Designing an antibody Fv against a FeoA-like domain

This site poses two chemical problems side by side. An exposed loop presents proline, phenylalanine and leucine, which offer mostly nonpolar surface, while the start of a nearby helix mixes positive and negative charges. A binder has to accommodate both. The target is a ferrous iron transporter FeoA-like domain-containing protein from Bacillales, and the binder is an antibody Fv.

Target sequence: MASTSCSLLRLQPGSTGSIHRIEGMNPILRRRLADLGVSEGVMIRLKGKGPFLGPITLECNGQLFAIRRKEASMIEVNVS

Starting heavy and light chains: VH: QVQLVQSGAEVKKPGASVKVSCKASGYTFTSYDISWVRQAPGQGLEWMGVINYRGDTLYAQKLQGRVTMTTDTSTSTAYMELRSLRSDDTAVYYCARLSRYGLDVWGQGTTVTVSS VL: DIQMTQSPSSLSASVGDRVTITCRASEDESYWVSWYQQKPGKAPKLLIYADDKLQTGVPSRFSGSGSGTDFTLTISSLQPEDFATYYCQQLEPPFTFGQGTKLEIK

Folding the sequences together gives this model.
Amino acid sequence: MASTSCSLLRLQPGSTGSIHRIEGMNPILRRRLADLGVSEGVMIRLKGKGPFLGPITLECNGQLFAIRRKEASMIEVNVS
Amino acid sequence: QVQLVQSGAEVKKPGASVKVSCKASGYTFTSYDISWVRQAPGQGLEWMGVINYRGDTLYAQKLQGRVTMTTDTSTSTAYMELRSLRSDDTAVYYCARLSRYGLDVWGQGTTVTVSS
Amino acid sequence: DIQMTQSPSSLSASVGDRVTITCRASEDESYWVSWYQQKPGKAPKLLIYADDKLQTGVPSRFSGSGSGTDFTLTISSLQPEDFATYYCQQLEPPFTFGQGTKLEIK
């Protein structure tokens, strides 16, 4: 069966997805995301994209945080 | 054909200002950012800053306060102005289009010579 | 600010050689890196973007890779037209370039 997932980086601002997979991420950031409750199956919203390839602002479990675009590309989401 | 065409060479005295233009053609100007990069004789590439169609900018910290970048969307043209010129500002100045995590189209370069 | 340190600063190689140029980031962060070729008197030309993606029209003998803070540009079989200076650039603001690597063909 073909996957319906896409990279988090491809979401439009304001869109949500559920986390399908996180691959290749640096262990320190992965641990920080886990502390924020960011894990497979959790809903995540893309709030905005910084200009000039700047950081991506995300909302998860009521918390706002930012990650780099390359890091966002490592998060695959199922689109609802 | 995507291309960036820059204004011609300039000779300036220390303390003067220079304004270089970069006219874009062959693509939707408002879809891509423009970065400015300079290269002193015999030296490497130095990133100066970037501007989007809305006029938002980000400058290299070294140049903050001396550089102004602007755009004119009606003519698809980006501009870079460098003030209070010094002899070490002598360089070739390039504009380049930022696309998909790289500067994929470059202008031909504008030589600016600062000498007394 | 991230600093990008290229090595070597210059090298000489023969046609047909495999050449590797290295770029090291000063911070262990997740950055994309691009690579450029510049011939004397010409504007730089994009070769590789997003670490390892080949720009349209660039010969397949060019390849890029990256892991952690170390990024490489490889020319698998050097040709006479590859005489140039090569630059890396990190693509997280403030878009810092490496110092350059001059490749001379023997």

All structures here are computed, and each change in binding is a prediction rather than a measurement. Numbering runs sequentially along each chain and follows no antibody scheme. Binder residues are called heavy or light.

At the start, heavy D33, V50, N52, D56 and L58 surround target F52, joined by light P93 and F95. Heavy L98 and Y101 and light L91 and F95 meet target L53. The light chain also covers the charged stretch from target R68 to E71. Each trial alters the working design, meaning the best one so far.

Trial 1. Incorporating heavy V50L, D56T and Y101L with light S30N is predicted to reduce affinity. The three heavy positions keep their partners, target F52 or L53. Light N30 gains a hydrogen bond to target E71 but gives up the serine's contact with K70, and light P93 leaves target F52. The lost packing may outweigh the new bond, though no single swap can be blamed. The starting design stays.

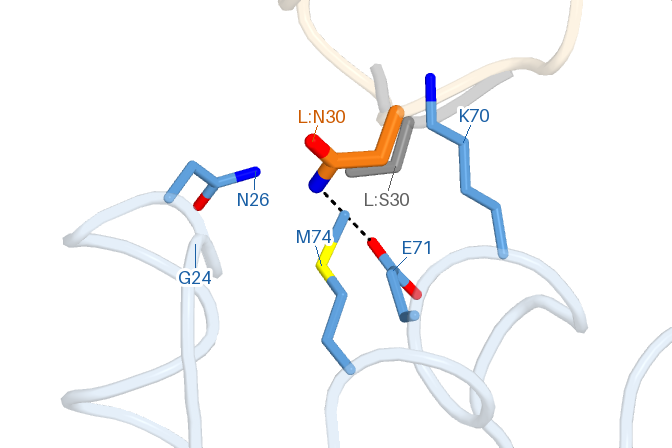
Light S30N near target N26, K70, E71 and M74, with the old side chain in gray, the new one in orange and target residues in blue. These views use one predicted model apiece and draw its polar contacts as dashes; some don't hold up in repeat predictions, and the text doesn't count them.

Trial 2. Relative to the working design, light Y31V strengthens the predicted association with the target. The tyrosine in CDR-L1 lies against target R68 and makes a backbone hydrogen bond to K70. Valine keeps that bond and, in this structure, loses the R68 contact. The ring is evidently dispensable, and a compact side chain may let the loop settle more easily, but the contacts do not explain the gain. The swap is carried forward.

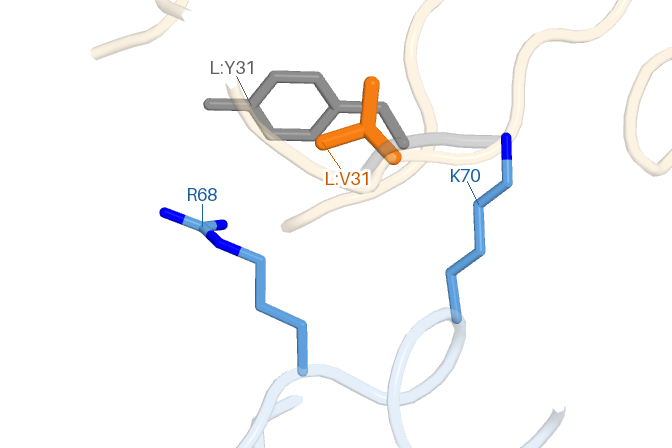
Light Y31V with target R68 and K70.

Trial 3. Light E29G appears to improve binding in the model. The glutamate forms a salt bridge with target R68, whereas glycine only grazes that residue. Light E27 now supplies a salt bridge to R68 instead. Removing one acid from this very acidic loop may ease repulsion, or glycine may free the backbone to bring another acid into place. G29 joins the working design.

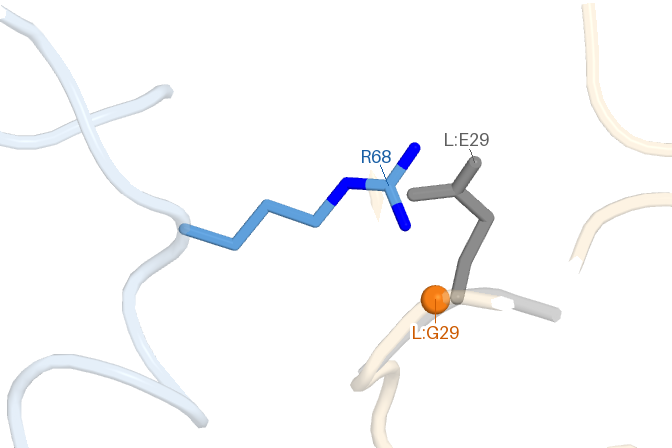
Light E29G with target R68.

Trial 4. Incorporating heavy Y53H with light V31I, L91Q and E92D is expected to lower affinity. Heavy position 53 has no lasting target contact either way. Light I31 touches target R68 and bonds to K70, as valine by now does. Light D92 gains a salt bridge to R68 and light G29 a backbone hydrogen bond, but the E27 bridge disappears, as does light S30's contact with target K70. Polar Q91 in CDR-L3 also largely withdraws from target L53, a plausible cost at a hydrophobic patch. None of the four is kept.

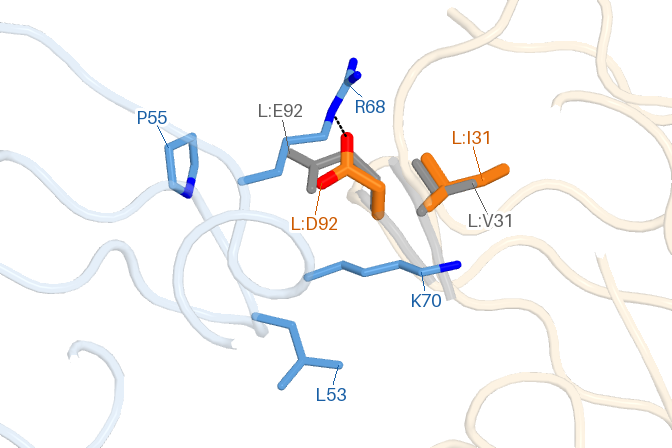
Light V31I and E92D with target L53, P55, R68 and K70.

Trial 5. Compared with the working design, light E92W weakens the predicted association. Glutamate rests against target R68. With tryptophan, the Fv adopts a different pose, in which the new residue lies against target L29, R32, L33, L36 and I67 and hydrogen bonds to the backbone of A66. These contacts belong to another arrangement, so they do not add to the existing interface. The bulky, uncharged ring probably suits the original site poorly, and it is dropped.

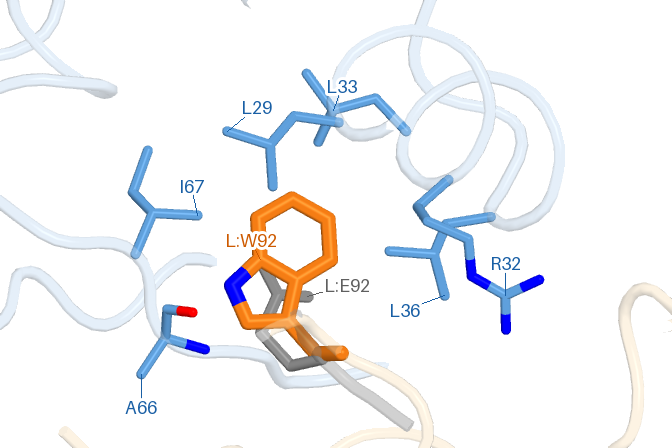
Light E92W with target L29, R32, L33, L36, A66 and I67, the old binder laid onto the new pose.

Trial 6. Heavy D56W with light S30D, E92D and F95H appears to improve modelled binding. In CDR-H2, W56 rests on target P51, where the aspartate had only been brushing F52. Aromatic rings often pair well with proline. Light D30 keeps the serine's contacts with target K70 and E71, reaches M74, and adds a hydrogen bond to N26 and a backbone bond to E71, although it brings a like charge close to E71. Light D92 forms a salt bridge with target R68. Light H95 gives up target L53 but stays against F52 and hydrogen bonds to its backbone, which a phenylalanine side chain cannot do. All four swaps are carried forward, and the credit belongs to the set.

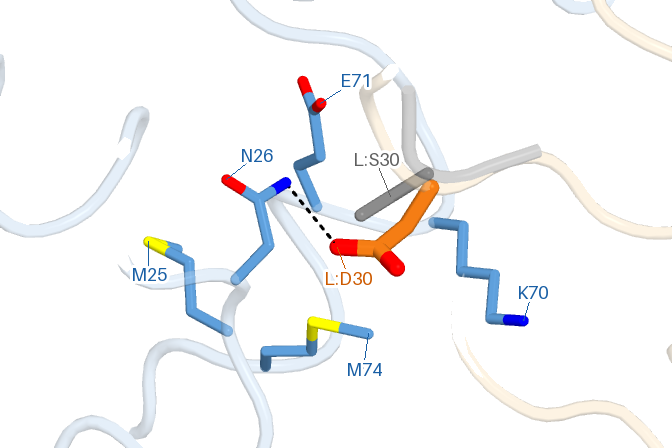
Light S30D with target M25, N26, K70, E71 and M74.

Trial 7. Incorporating heavy N52E is predicted to reduce affinity sharply. The asparagine in CDR-H2 lies against target F52, and with glutamate the complex has no reliable pose, so there are no new contacts to interpret. A longer, charged side chain may be hard to accommodate beside the phenyl ring. Asparagine is retained.

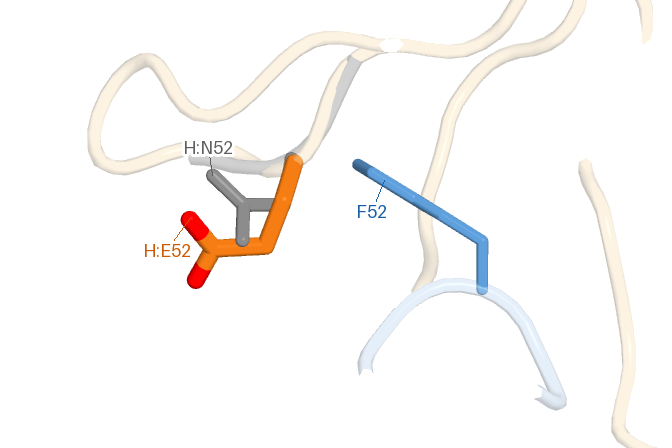
Heavy N52E with target F52, the variant laid onto the earlier design's pose.

Trial 8. Relative to the working design, light D51Y greatly weakens the predicted association. The aspartate in CDR-L2 forms a salt bridge with target K70. Tyrosine still touches the lysine but cannot pair with its charge, and light V31 loses its backbone bond to K70 too. Light D30 no longer lies close to the charge of target E71, yet that relief does not compensate. K70 seems to need its polar partners, and D51 stays.

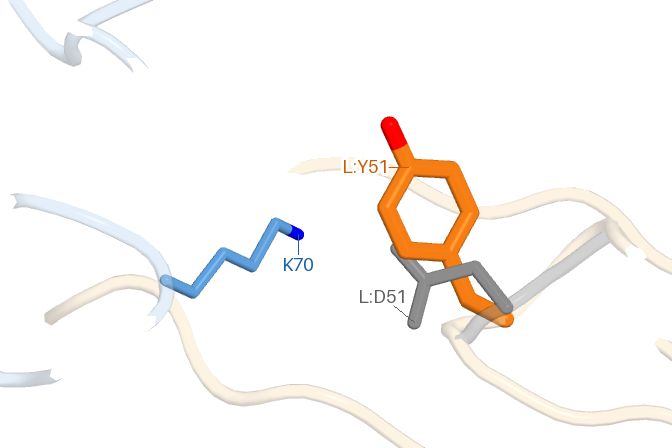
Light D51Y with target K70.

Trial 9. Heavy N52D with light G29R, D92W and P93G appears to impair modelled binding severely. No dependable pose emerges. The swaps put a charge where heavy N52 meets target F52, add a positive residue near target R68, remove the acid that pairs with R68, and replace the proline lying on target L53 and G54 with flexible glycine. Any of these could contribute, and all are discarded.

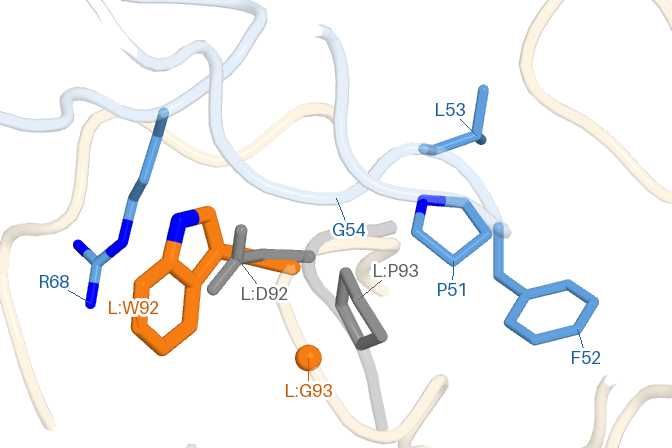
Light D92W and P93G with target P51, F52, L53, G54 and R68, the variant laid onto the earlier design's pose.

Trial 10. Incorporating heavy D33S with light D28S, G29N and L91I is expected to lower affinity substantially. Heavy S33 still meets target F52, light I91 still meets L53, and light P93 gains contact with F52. Light positions 28 and 29 touch the target faintly at most, before and after. The clearer losses lie elsewhere: light D30's backbone bond to target E71 and light D92's packing on R68. The light loops may have shifted, but the contacts hardly account for so large a drop. The working design stands.

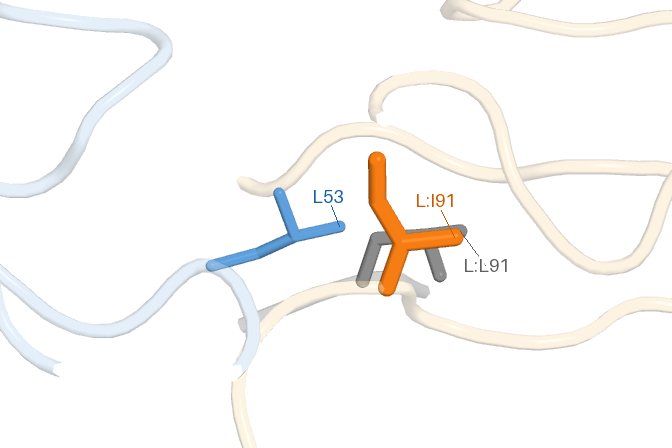
Light L91I with target L53.

Trial 11. Compared with the working design, light D28E leaves the predicted association about the same. Aspartate only skims target I28 and R68, while the glutamate variant makes a backbone hydrogen bond to R68. The charge is conserved at the rim of the interface, which may explain the tolerance. The added bond brings no clear benefit, and D28 remains.

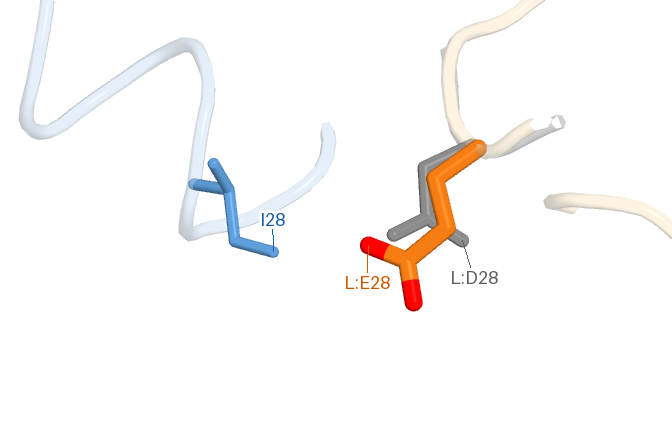
Light D28E with target I28.

Trial 12. Heavy L98V appears to impair binding in the model. Leucine in CDR-H3 packs against target L53, and valine, one carbon shorter, scarcely reaches it. Light D30 also loses its backbone bond to target E71. Even between two hydrophobic residues, reach seems to matter here, so leucine is kept.

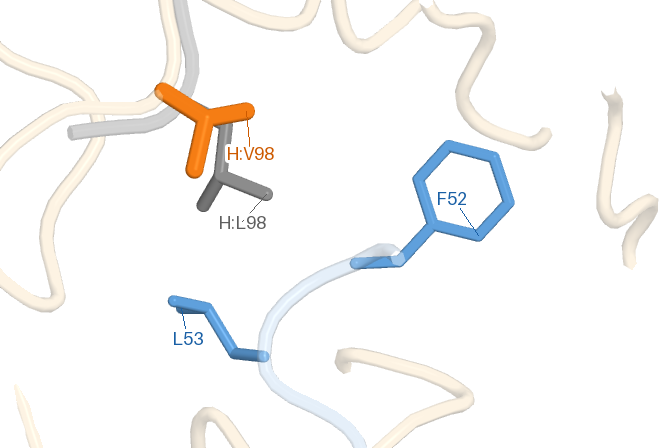
Heavy L98V with target F52 and L53.

Trial 13. Incorporating heavy W56S with light D30S, V31I and H95F is predicted to reduce affinity markedly. Heavy S56 loses the contact with target P51 and only brushes F52. Light S30 hydrogen bonds to target E71 but lacks the aspartate's contacts with N26, K70 and M74. Light F95 regains target L53 at the cost of the bond to the F52 backbone, while light I31 behaves like valine. Much of trial 6 is undone, which supports W56, D30 and H95 as a group without separating their effects. The swaps are not adopted.

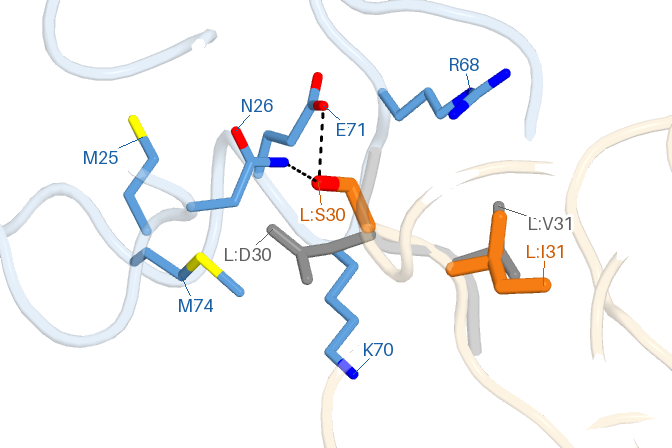
Light D30S and V31I with target M25, N26, R68, K70, E71 and M74.

Trial 14. Relative to the working design, heavy N52F strongly weakens the predicted association. In place of the asparagine's contact with target F52, there is again no trustworthy pose. Phenylalanine is uncharged, so charge alone cannot explain the sensitivity of this position. Together with the glutamate and aspartate variants, it suggests a need for both small size and a neutral amide. N52 stays.

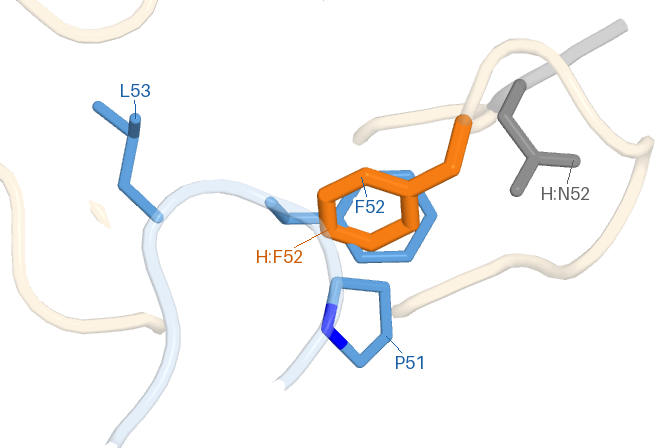
Heavy N52F with target P51, F52 and L53, the variant laid onto the earlier design's pose.

Trial 15. Heavy V50I and S99A with light D92N and P93A appear to impair modelled binding greatly. Heavy I50 keeps target F52, and heavy A99 loses the serine's faint contact with L53. Light N92 resembles aspartate in shape but cannot form its salt bridge with target R68. Light A93 gives up target L53 and G54 and only grazes F52. In CDR-L1, D30 loses its bonds to target N26 and E71, and W32 leaves R69. The two CDR-L3 swaps are plausible causes, though neither is isolated. None is carried forward.

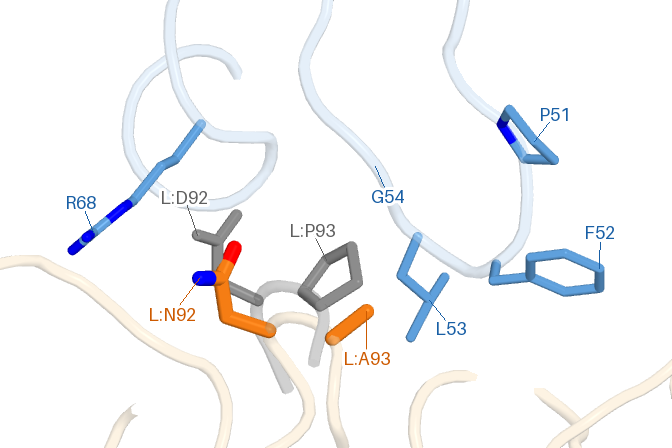
Light P93A and D92N with target P51, F52, L53, G54 and R68.

The best design overall is the one from trial 6, carrying heavy D56W and light E29G, S30D, Y31V, E92D and F95H. It is predicted to bind far better than the starting Fv, with moderate confidence in the modelled interface.

Final heavy and light chains: VH: QVQLVQSGAEVKKPGASVKVSCKASGYTFTSYDISWVRQAPGQGLEWMGVINYRGWTLYAQKLQGRVTMTTDTSTSTAYMELRSLRSDDTAVYYCARLSRYGLDVWGQGTTVTVSS VL: DIQMTQSPSSLSASVGDRVTITCRASEDGDVWVSWYQQKPGKAPKLLIYADDKLQTGVPSRFSGSGSGTDFTLTISSLQPEDFATYYCQQLDPPHTFGQGTKLEIK

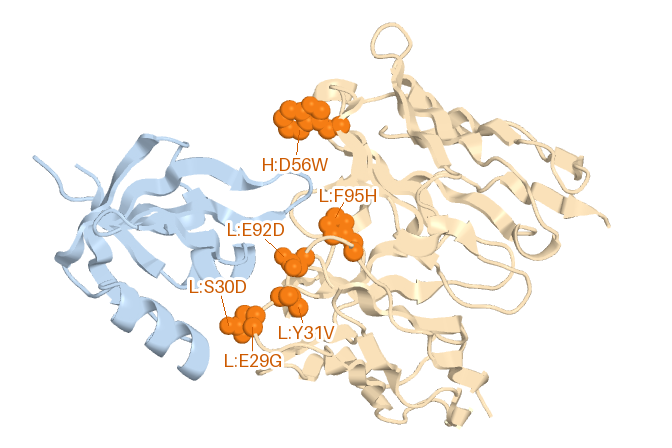
The final complex, with the target in pale blue, the binder in pale orange and side chains that differ from the start as orange spheres.

For the target loop from P51 to G54, the predictions favor a close fit. Target F52 is enclosed by heavy D33, V50, N52 and L58, with the small, neutral asparagine especially sensitive to replacement. Target L53 is best served by nonpolar side chains that reach it: heavy L98 and light L91 and P93. An aromatic heavy W56 on target P51 and a hydrogen-bonding light H95 at the F52 backbone are favored as part of a set.

On the charged side, the predictions favor an acid at light 51 for target K70, and acids at light 27 and 92 for R68. Light 29 does better as glycine and light 31 as valine, with its backbone bond to K70 intact. Light D30 and W32 cover the helix and its neighbors, while light 28 accepts either acid. The changes to avoid are bulk or negative charge at heavy 52, a shorter side chain at heavy 98, and an aromatic ring in place of the acid at light 51 or 92.